The target is a bacterial plasmid stabilization system protein.

Target sequence: MYNLIIRPRAEKHFAKLPQKLQERVLKGLRKLESDPFQAGLDIKKLAGTQRSYRLRISEIRVIYQLDTNSHQVSVEDIDFRRTTTY

Starting minibinder sequence: MPSPAEQLAALREQIETARREIEAFIERYGGDPRRVREAERLLRRYAALLREAERRFPDSPEGSSLYRLNRLEFRRAARRLGLPEVARLLDQ

Folding the sequences together gives this model.
């Protein structure tokens, strides 16, 4: 099980999401907390980074950093897909 | 006397139980105003457990993770149940 940290920017954006999207994002975040390597998660490693990943949930992207040594997931952003990298 | 790790595990179990009770309440009753007293009671117990986790394990990565995700769950649930003043109980 991983320790999940949610950065203030991500928390602020999450609060603006509609209730149904909030519910879906929370379910995805609990899956990351349980096992960020489990099958069925729509995850892509972000090019040019050491430890950054993107989890896609419907039209929402969750950007996080993964530290396997400390068993930590740091959620950096939660936002609609726009002009950000995949 | 239980160890800090055993105390954290027990508190995690209580928090998960409180969260699941609220989820089941929402699934069954939604935001029914006739049940607002029960909704508030469930939310206040959940908040109390989260405050306990924050106070007892402030420097623990596991403790910090435990209350941060659950704070988002709590705020969402309180808004869904029509209790915005309760949603602010965990605002600092």
């Amino acid at each position: 099980m991983y320790n999940l940290i949610i950065r203030p920017r991500a928390e602020k954006h999450f609060a603006k999401l509609p209730q149904k999207l909030q519910e879906r994002v929370l379910k995805g975040l609990r899956k990351l907390e349980s096992d960020p390597f489990q099958a069925g998660l729509d995850i892509k490693k972000l090019a040019g980074t050491q430890r950054s990943y993107r989890l896609r949930i419907s039209e929402i992207r969750v950007i996080y950093q993964l530290d396997t040594n400390s068993h930590q997931v740091s959620v950096e952003d939660i936002d609609f897909r726009r002009t950000t990298t995949y | 006397m239980p160890s800090p790790a055993e105390q954290l595990a027990a508190l995690r179990e209580q928090i998960e139980t409180a969260r699941r009770e609220i989820e089941a309440f929402i699934e069954r009753y939604g935001g029914d105003p006739r049940r607002v007293r029960e909704a508030e009671r469930l939310l206040r117990r959940y908040a109390a457990l989260l405050r306990e986790a924050e106070r007892r394990f402030p420097d623990s990565p596991e403790g910090s993770s435990l209350y941060r995700l659950n704070r988002l769950e709590f705020r969402r649930a309180a808004r869904r149940l029509g209790l915005p003043e309760v949603a602010r109980l965990l605002d600092q």

All structures and binding outcomes described here come from computational prediction, not from measurement.

The first mutant, R76K, scores below the starting design, which remains the parent. Arg76, on the binder's third helix, lies against target Gln22, Glu23 and Leu26, with a salt bridge to Glu23 and several hydrogen bonds to Gln19. Lysine keeps the packing and a backbone hydrogen bond, but loses the other polar contacts, and binder Asn70 loses its hydrogen bond to target Arg30. Conserving a charge does not necessarily conserve its interactions.

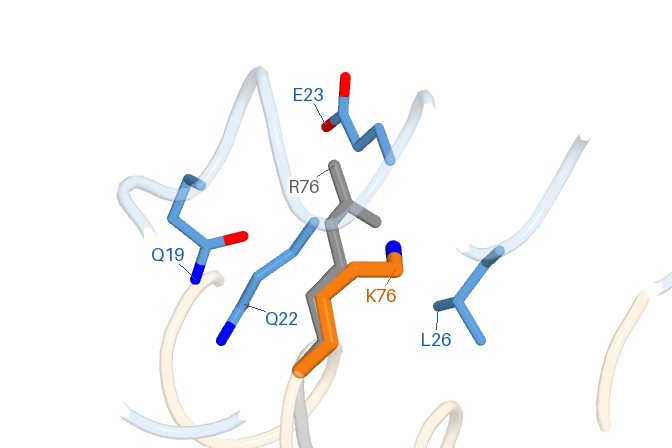
R76K beside target Gln19, Gln22, Glu23 and Leu26, with the old side chain in gray, the new one in orange and target residues in blue. Here and below, any dashes link polar atoms that lie close in one sampled model; only those that persist from model to model count as bonds in the text.

Combining P61S and R80T, both in helix 3, has a negative predicted effect. Serine, like proline, only grazes target Asn3. Thr80 hydrogen-bonds to target Gln19, where arginine simply packed, while binder Arg76 gives up bonds to that same residue. The new bonds may merely replace old ones, and neither edit can be blamed separately.

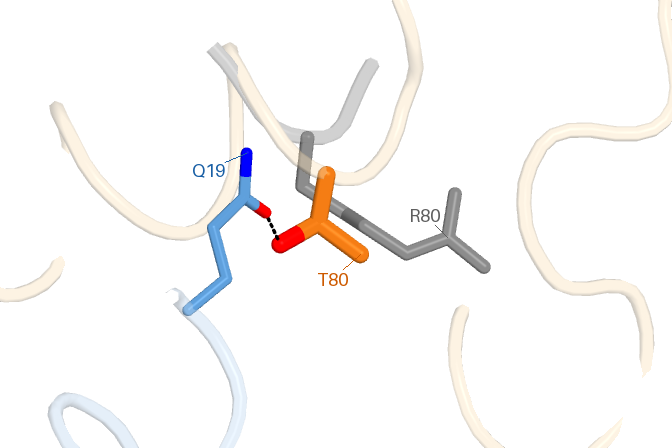
R80T with target Gln19.

The mutant carrying L69Y and R80V is inferior by the score. Binder Leu69 rests on target Leu29 and Arg30; the larger tyrosine also reaches Leu4 and Leu26 and hydrogen-bonds to Arg30. Val80 still touches target Gln19. Binder Glu23 gains a salt bridge to Arg30, but binder Asn70 loses its bond there and Arg76 loses bonds to Gln19. Extra bulk may be unsettling neighboring contacts, although the valine could also contribute.

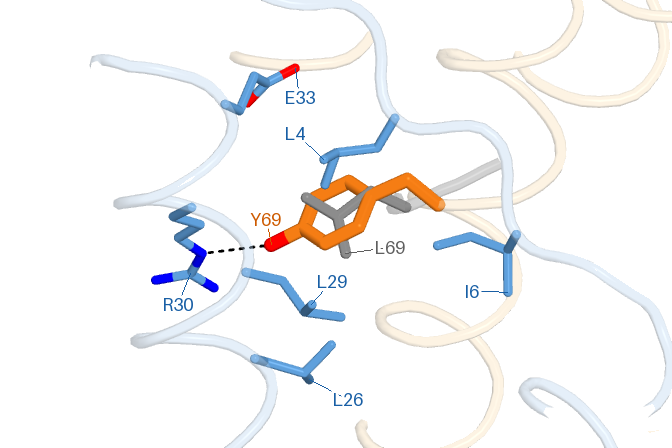
L69Y among target Leu4, Ile6, Leu26, Leu29, Arg30 and Glu33.

With R12Q and L72I, the modelled interface deteriorates sharply, and no reliable binding mode emerges. In the parent, Arg12 of helix 1 only brushes target Met1, whereas Leu72 of helix 3 sits against target Ile6, Glu11 and Phe14. Isoleucine branches closer to the backbone and might fit that site poorly, but the pair does not isolate it.

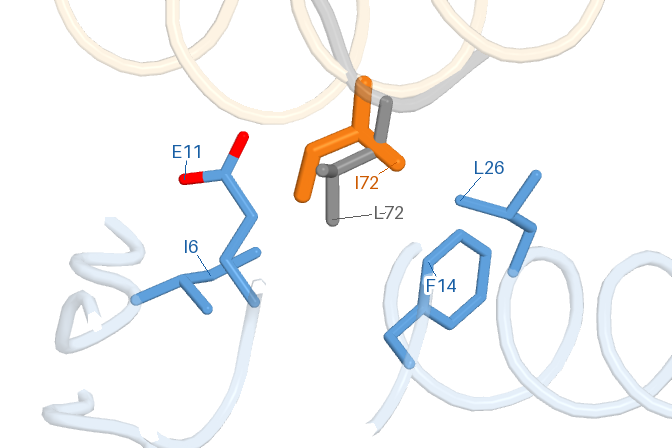
L72I with target Ile6, Glu11, Phe14 and Leu26.

R76Q scores about level with the parent and is not kept. Glutamine retains the packing on target Gln22, Glu23 and Leu26, trades the Glu23 salt bridge for a hydrogen bond, and drops the bonds to Gln19. Binder Arg80 now pairs with target Glu23, and binder Arg68 settles on target Ile6, which may compensate. Position 76 therefore seems not to require a positive charge.

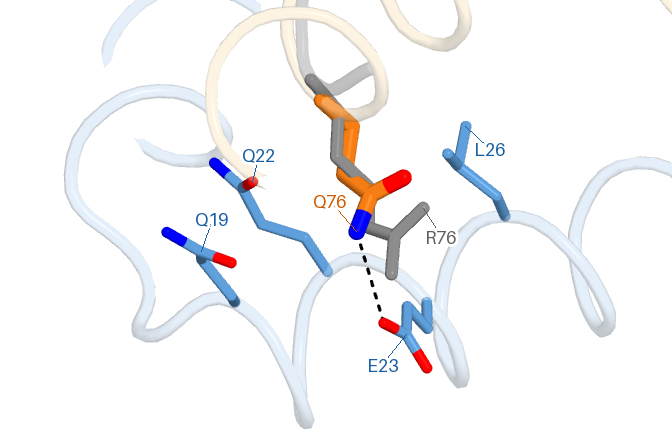
R76Q beside target Gln19, Gln22, Glu23 and Leu26.

Together, the helix 1 edits R12Y and R19D are predicted to weaken binding greatly. Binder Arg19 lies against target Arg30 despite their like charges, so an acid might seem a better partner, but the mutant has no dependable placement to inspect. Aspartate is much shorter and favors helices less. Alternatively, Arg12 may matter more than its slight contact suggests, since both mutants that replace it fare very badly.

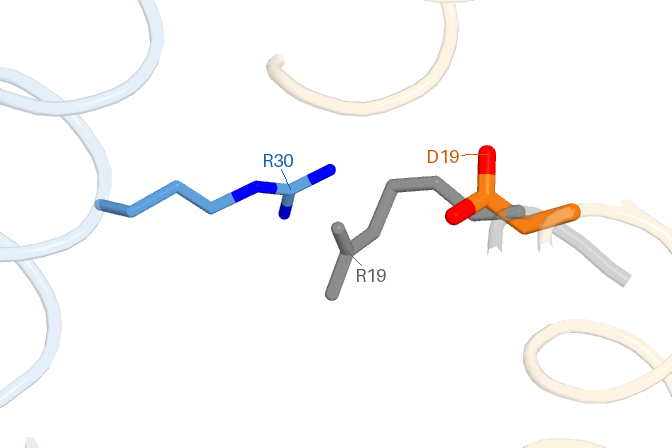
R19D with target Arg30.

E73M scores far below the parent, again without a trustworthy model of the complex. Glu73, in helix 3, packs against target Leu26 and Arg30 and forms a salt bridge with the latter. Methionine removes the charge and offers a long nonpolar chain beside the arginine. Either difference could matter, and this mutant cannot distinguish them.

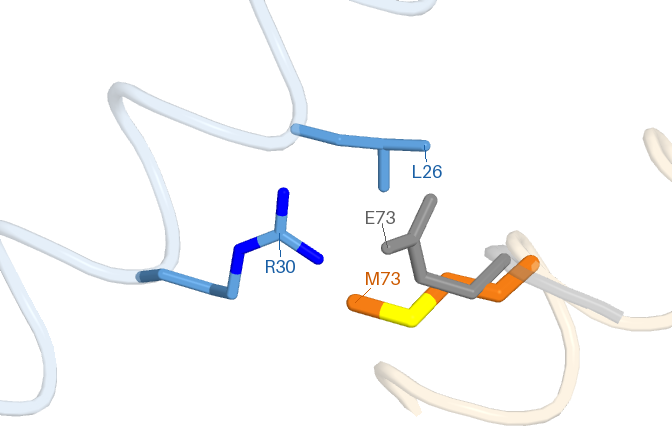
E73M with target Leu26 and Arg30.

The predicted effect of E62D is roughly neutral, so the parent stays. Glu62, early in helix 3, makes only glancing contact with target Asn3, and the shorter aspartate makes no lasting contact. Binder Ser65 also loses its packing on Asn3 and its hydrogen bond to the backbone of target Leu4, without evident cost in this background.

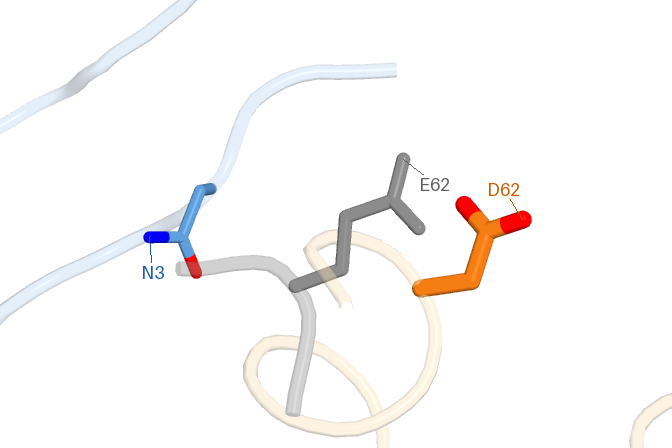
E62D with target Asn3.

R68Q is predicted to strengthen binding and becomes the new parent. Arg68, in helix 3, scarcely meets Ile5 and Ile6 on a target strand. Glutamine packs against both and hydrogen-bonds to the backbone of Ile6. An exposed strand edge offers backbone groups that need partners, and a neutral amide of this length appears well placed to supply one.

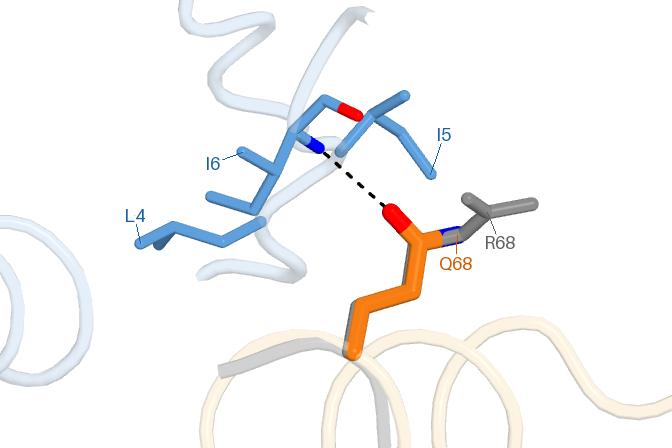
R68Q alongside target Leu4, Ile5 and Ile6.

Adding E62R and E73T leaves the score essentially unchanged, and neither is retained. Binder Arg62 packs on target Asn3, and binder Ser65 gains a hydrogen bond to target Glu33. Thr73 gives up the packing and salt bridge of glutamate but hydrogen-bonds to target Arg30. That salt bridge is thus dispensable here, perhaps because the new contacts offset it.

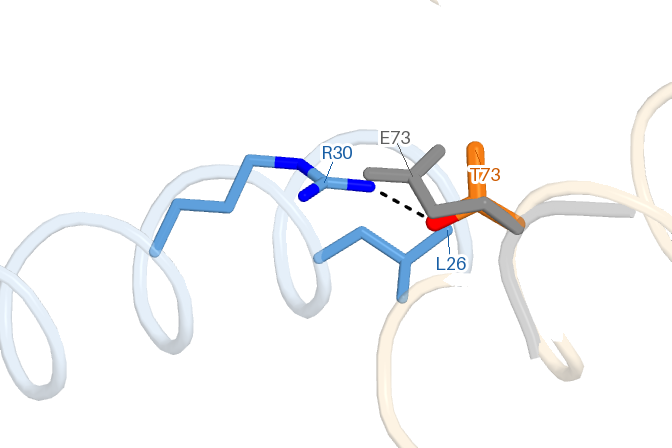
E73T with target Leu26 and Arg30.

The modelled interface improves with E13R and R76Y, and both pass into the parent. Position 13, in helix 1, has no persistent target contact before or after. Tyr76 loses arginine's hydrogen bonds to target Gln19 but packs across Gln19, Gln22, Glu23 and Leu26. A broad ring plausibly suits this helical surface, covering both leucine and the nonpolar stems of polar side chains. Still, the charge reversal at position 13 could contribute indirectly.

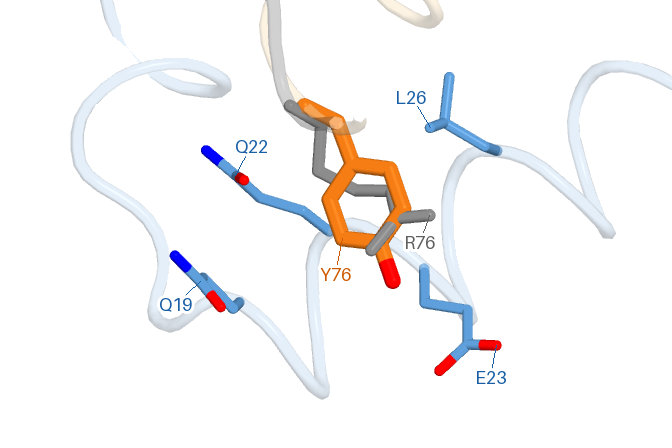
R76Y against target Gln19, Gln22, Glu23 and Leu26.

E16M scores below this parent and is discarded. Glu16, in helix 1, has no regular target contact, and methionine only skims target Glu33. Binder Arg19 gains a salt bridge to Glu33, and binder Glu23 gains one to target Arg30. However, binder Leu69 and Asn70 both lose their contacts with Arg30. The new ion pairs apparently fail to make up for that rearrangement.

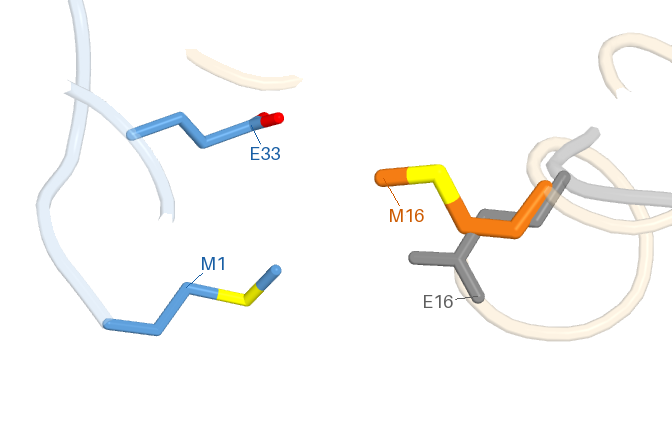
E16M near target Met1 and Glu33.

The mutant with E62A and E73G scores about the same as the parent and is set aside. Binder Ala62 grazes target Asn3, as glutamate did. Gly73 loses the salt bridge to target Arg30 and most contact with Leu26, while binder Leu69 gains packing on target Glu33. Since threonine and glycine are both tolerated, albeit in paired edits and later parents, lost charge alone is an unlikely explanation for the methionine result.

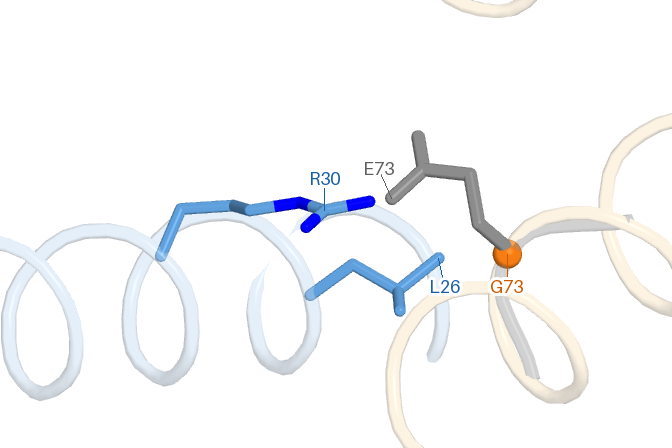
E73G with target Leu26 and Arg30.

P61V makes no appreciable predicted difference and is not adopted. Binder Pro61 lightly touches target Asn3, Ile5 and Gln72, and valine packs more firmly on Asn3 and Gln72. Closer nonpolar contact with these polar residues at the rim seems to offer little.

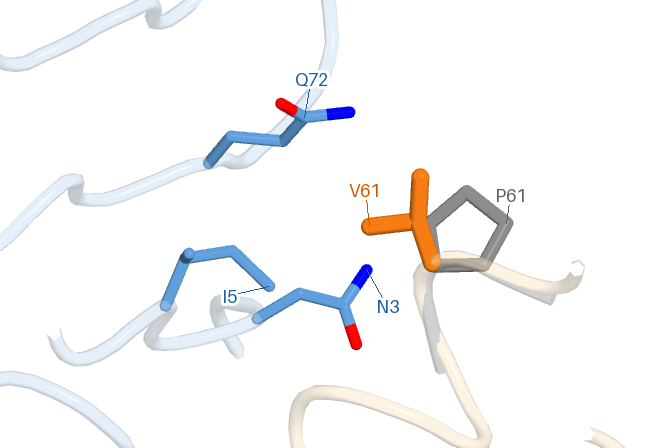
P61V beside target Asn3, Ile5 and Gln72.

When E62D is made in the current parent, its predicted effect is negative, and glutamate stays. As before, the binder loses only a faint contact with target Asn3 at this position, which does not explain the decline. An edit that is neutral in one background can be costly in another.

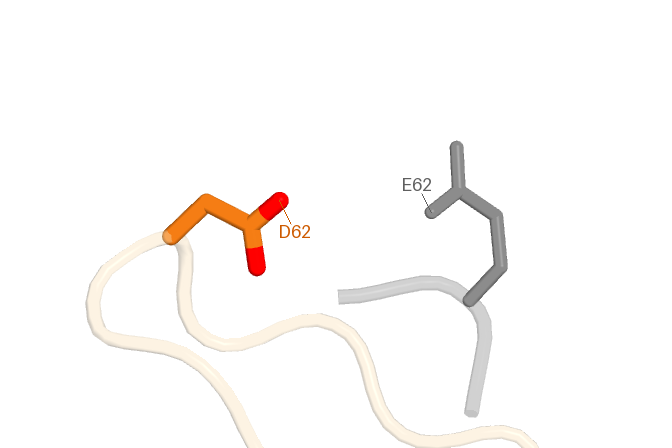
E62D, with the old binder laid onto the new pose and no target residue close enough to be drawn.

S64Q is superior by the score and is carried forward as the parent. Both serine and glutamine at this helix 3 position only brush target Ile5, so the contacts do not account for the gain. Glutamine favors helices more than serine and might steady this part of the binder, though that is an inference.

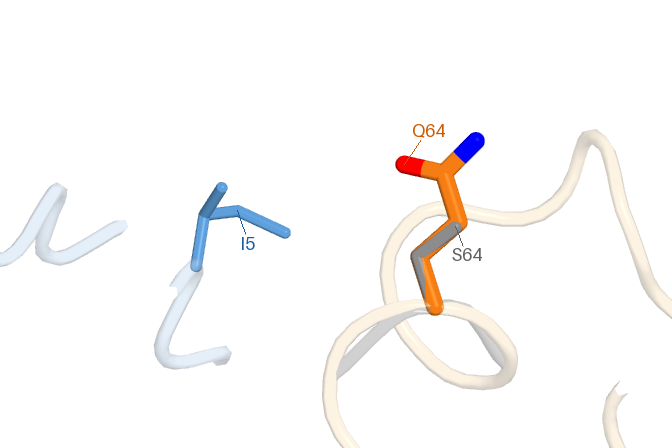
S64Q with target Ile5.

L72N is predicted to weaken binding and is rejected. Asparagine hydrogen-bonds to target Glu11 and still touches Phe14, but loses leucine's contact with Ile6. Binder Gln68 shifts its packing from target Ile6 to Ile5, and binder Leu69 leaves target Leu4. Binder Glu73 and Arg79 gain contacts with target Arg30 and Gln19, respectively. These gains seem a poor exchange for nonpolar cover over Ile6 and Phe14.

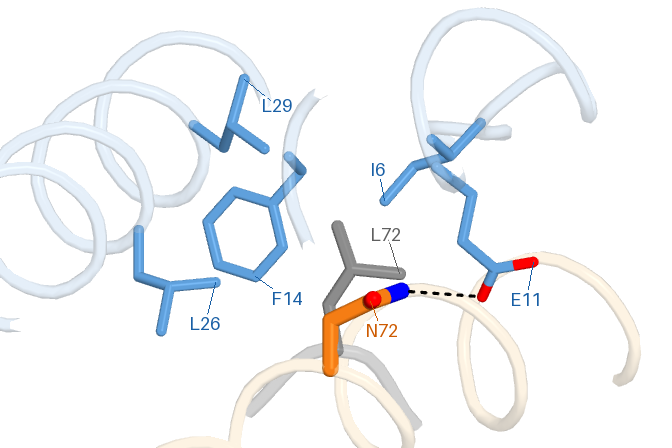
L72N among target Ile6, Glu11, Phe14, Leu26 and Leu29.

Pairing L72Q with R79H also scores below the parent, which is retained. The binder's new Gln72 hydrogen-bonds to target Glu11 but packs on neither Ile6 nor Phe14. His79, further along helix 3, makes a backbone hydrogen bond with target Gln19. Binder Gln68 again moves from Ile6 to Ile5, and binder Ser65 loses its packing on target Leu4. The resemblance to L72N suggests that a polar residue at 72 is the problem, although His79 is not tested alone.

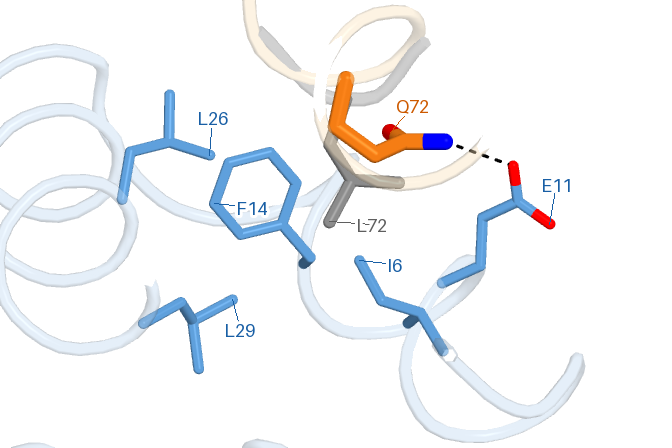
L72Q among target Ile6, Glu11, Phe14, Leu26 and Leu29.

The best design overall carries E13R, S64Q, R68Q and R76Y. It scores far above the starting design, and its interface is predicted with confidence.

Final sequence: MPSPAEQLAALRRQIETARREIEAFIERYGGDPRRVREAERLLRRYAALLREAERRFPDSPEGQSLYQLNRLEFRYAARRLGLPEVARLLDQ

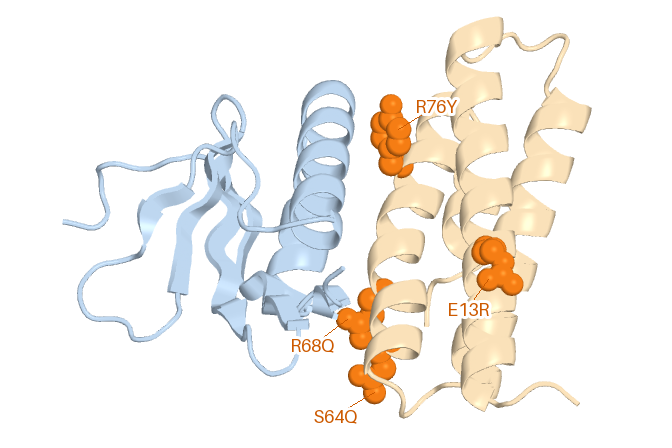
The final complex, with the target in pale blue, the binder in pale orange and side chains that differ from the start as orange spheres.

The predictions favor a binder whose third helix spans the target's N-terminal strand and the neighboring helices. At its center they favor leucine at 72, against target Ile6, Glu11 and Phe14, and retain leucine at 69, against target Leu4, Leu29 and Arg30. Along the strand, small polar Ser65 and the amide of Gln68 bond to the backbones of target Leu4 and Ile6. Glutamine is also preferred at 64, for reasons the contacts leave open. Tyrosine at 76, favored in company with Arg13, covers target Gln19, Gln22, Glu23 and Leu26.

Polar contacts surround this core. Binder Arg71 and Arg75 pair with target Glu11, while binder Asn70 and Glu73 engage target Arg30. Every modelled complex that loses the Asn70 hydrogen bond scores below its parent, whereas the Glu73 salt bridge appears replaceable.

The predictions argue against polar amides at binder position 72, methionine at 73 or 16, lysine at 76 and, in the improved background, aspartate at 62. Edits at 12, 19, 69 and 80 call for caution, though each is tested only in pairs. In these models, a new hydrogen bond or salt bridge is seldom worth disturbing the packing already in place.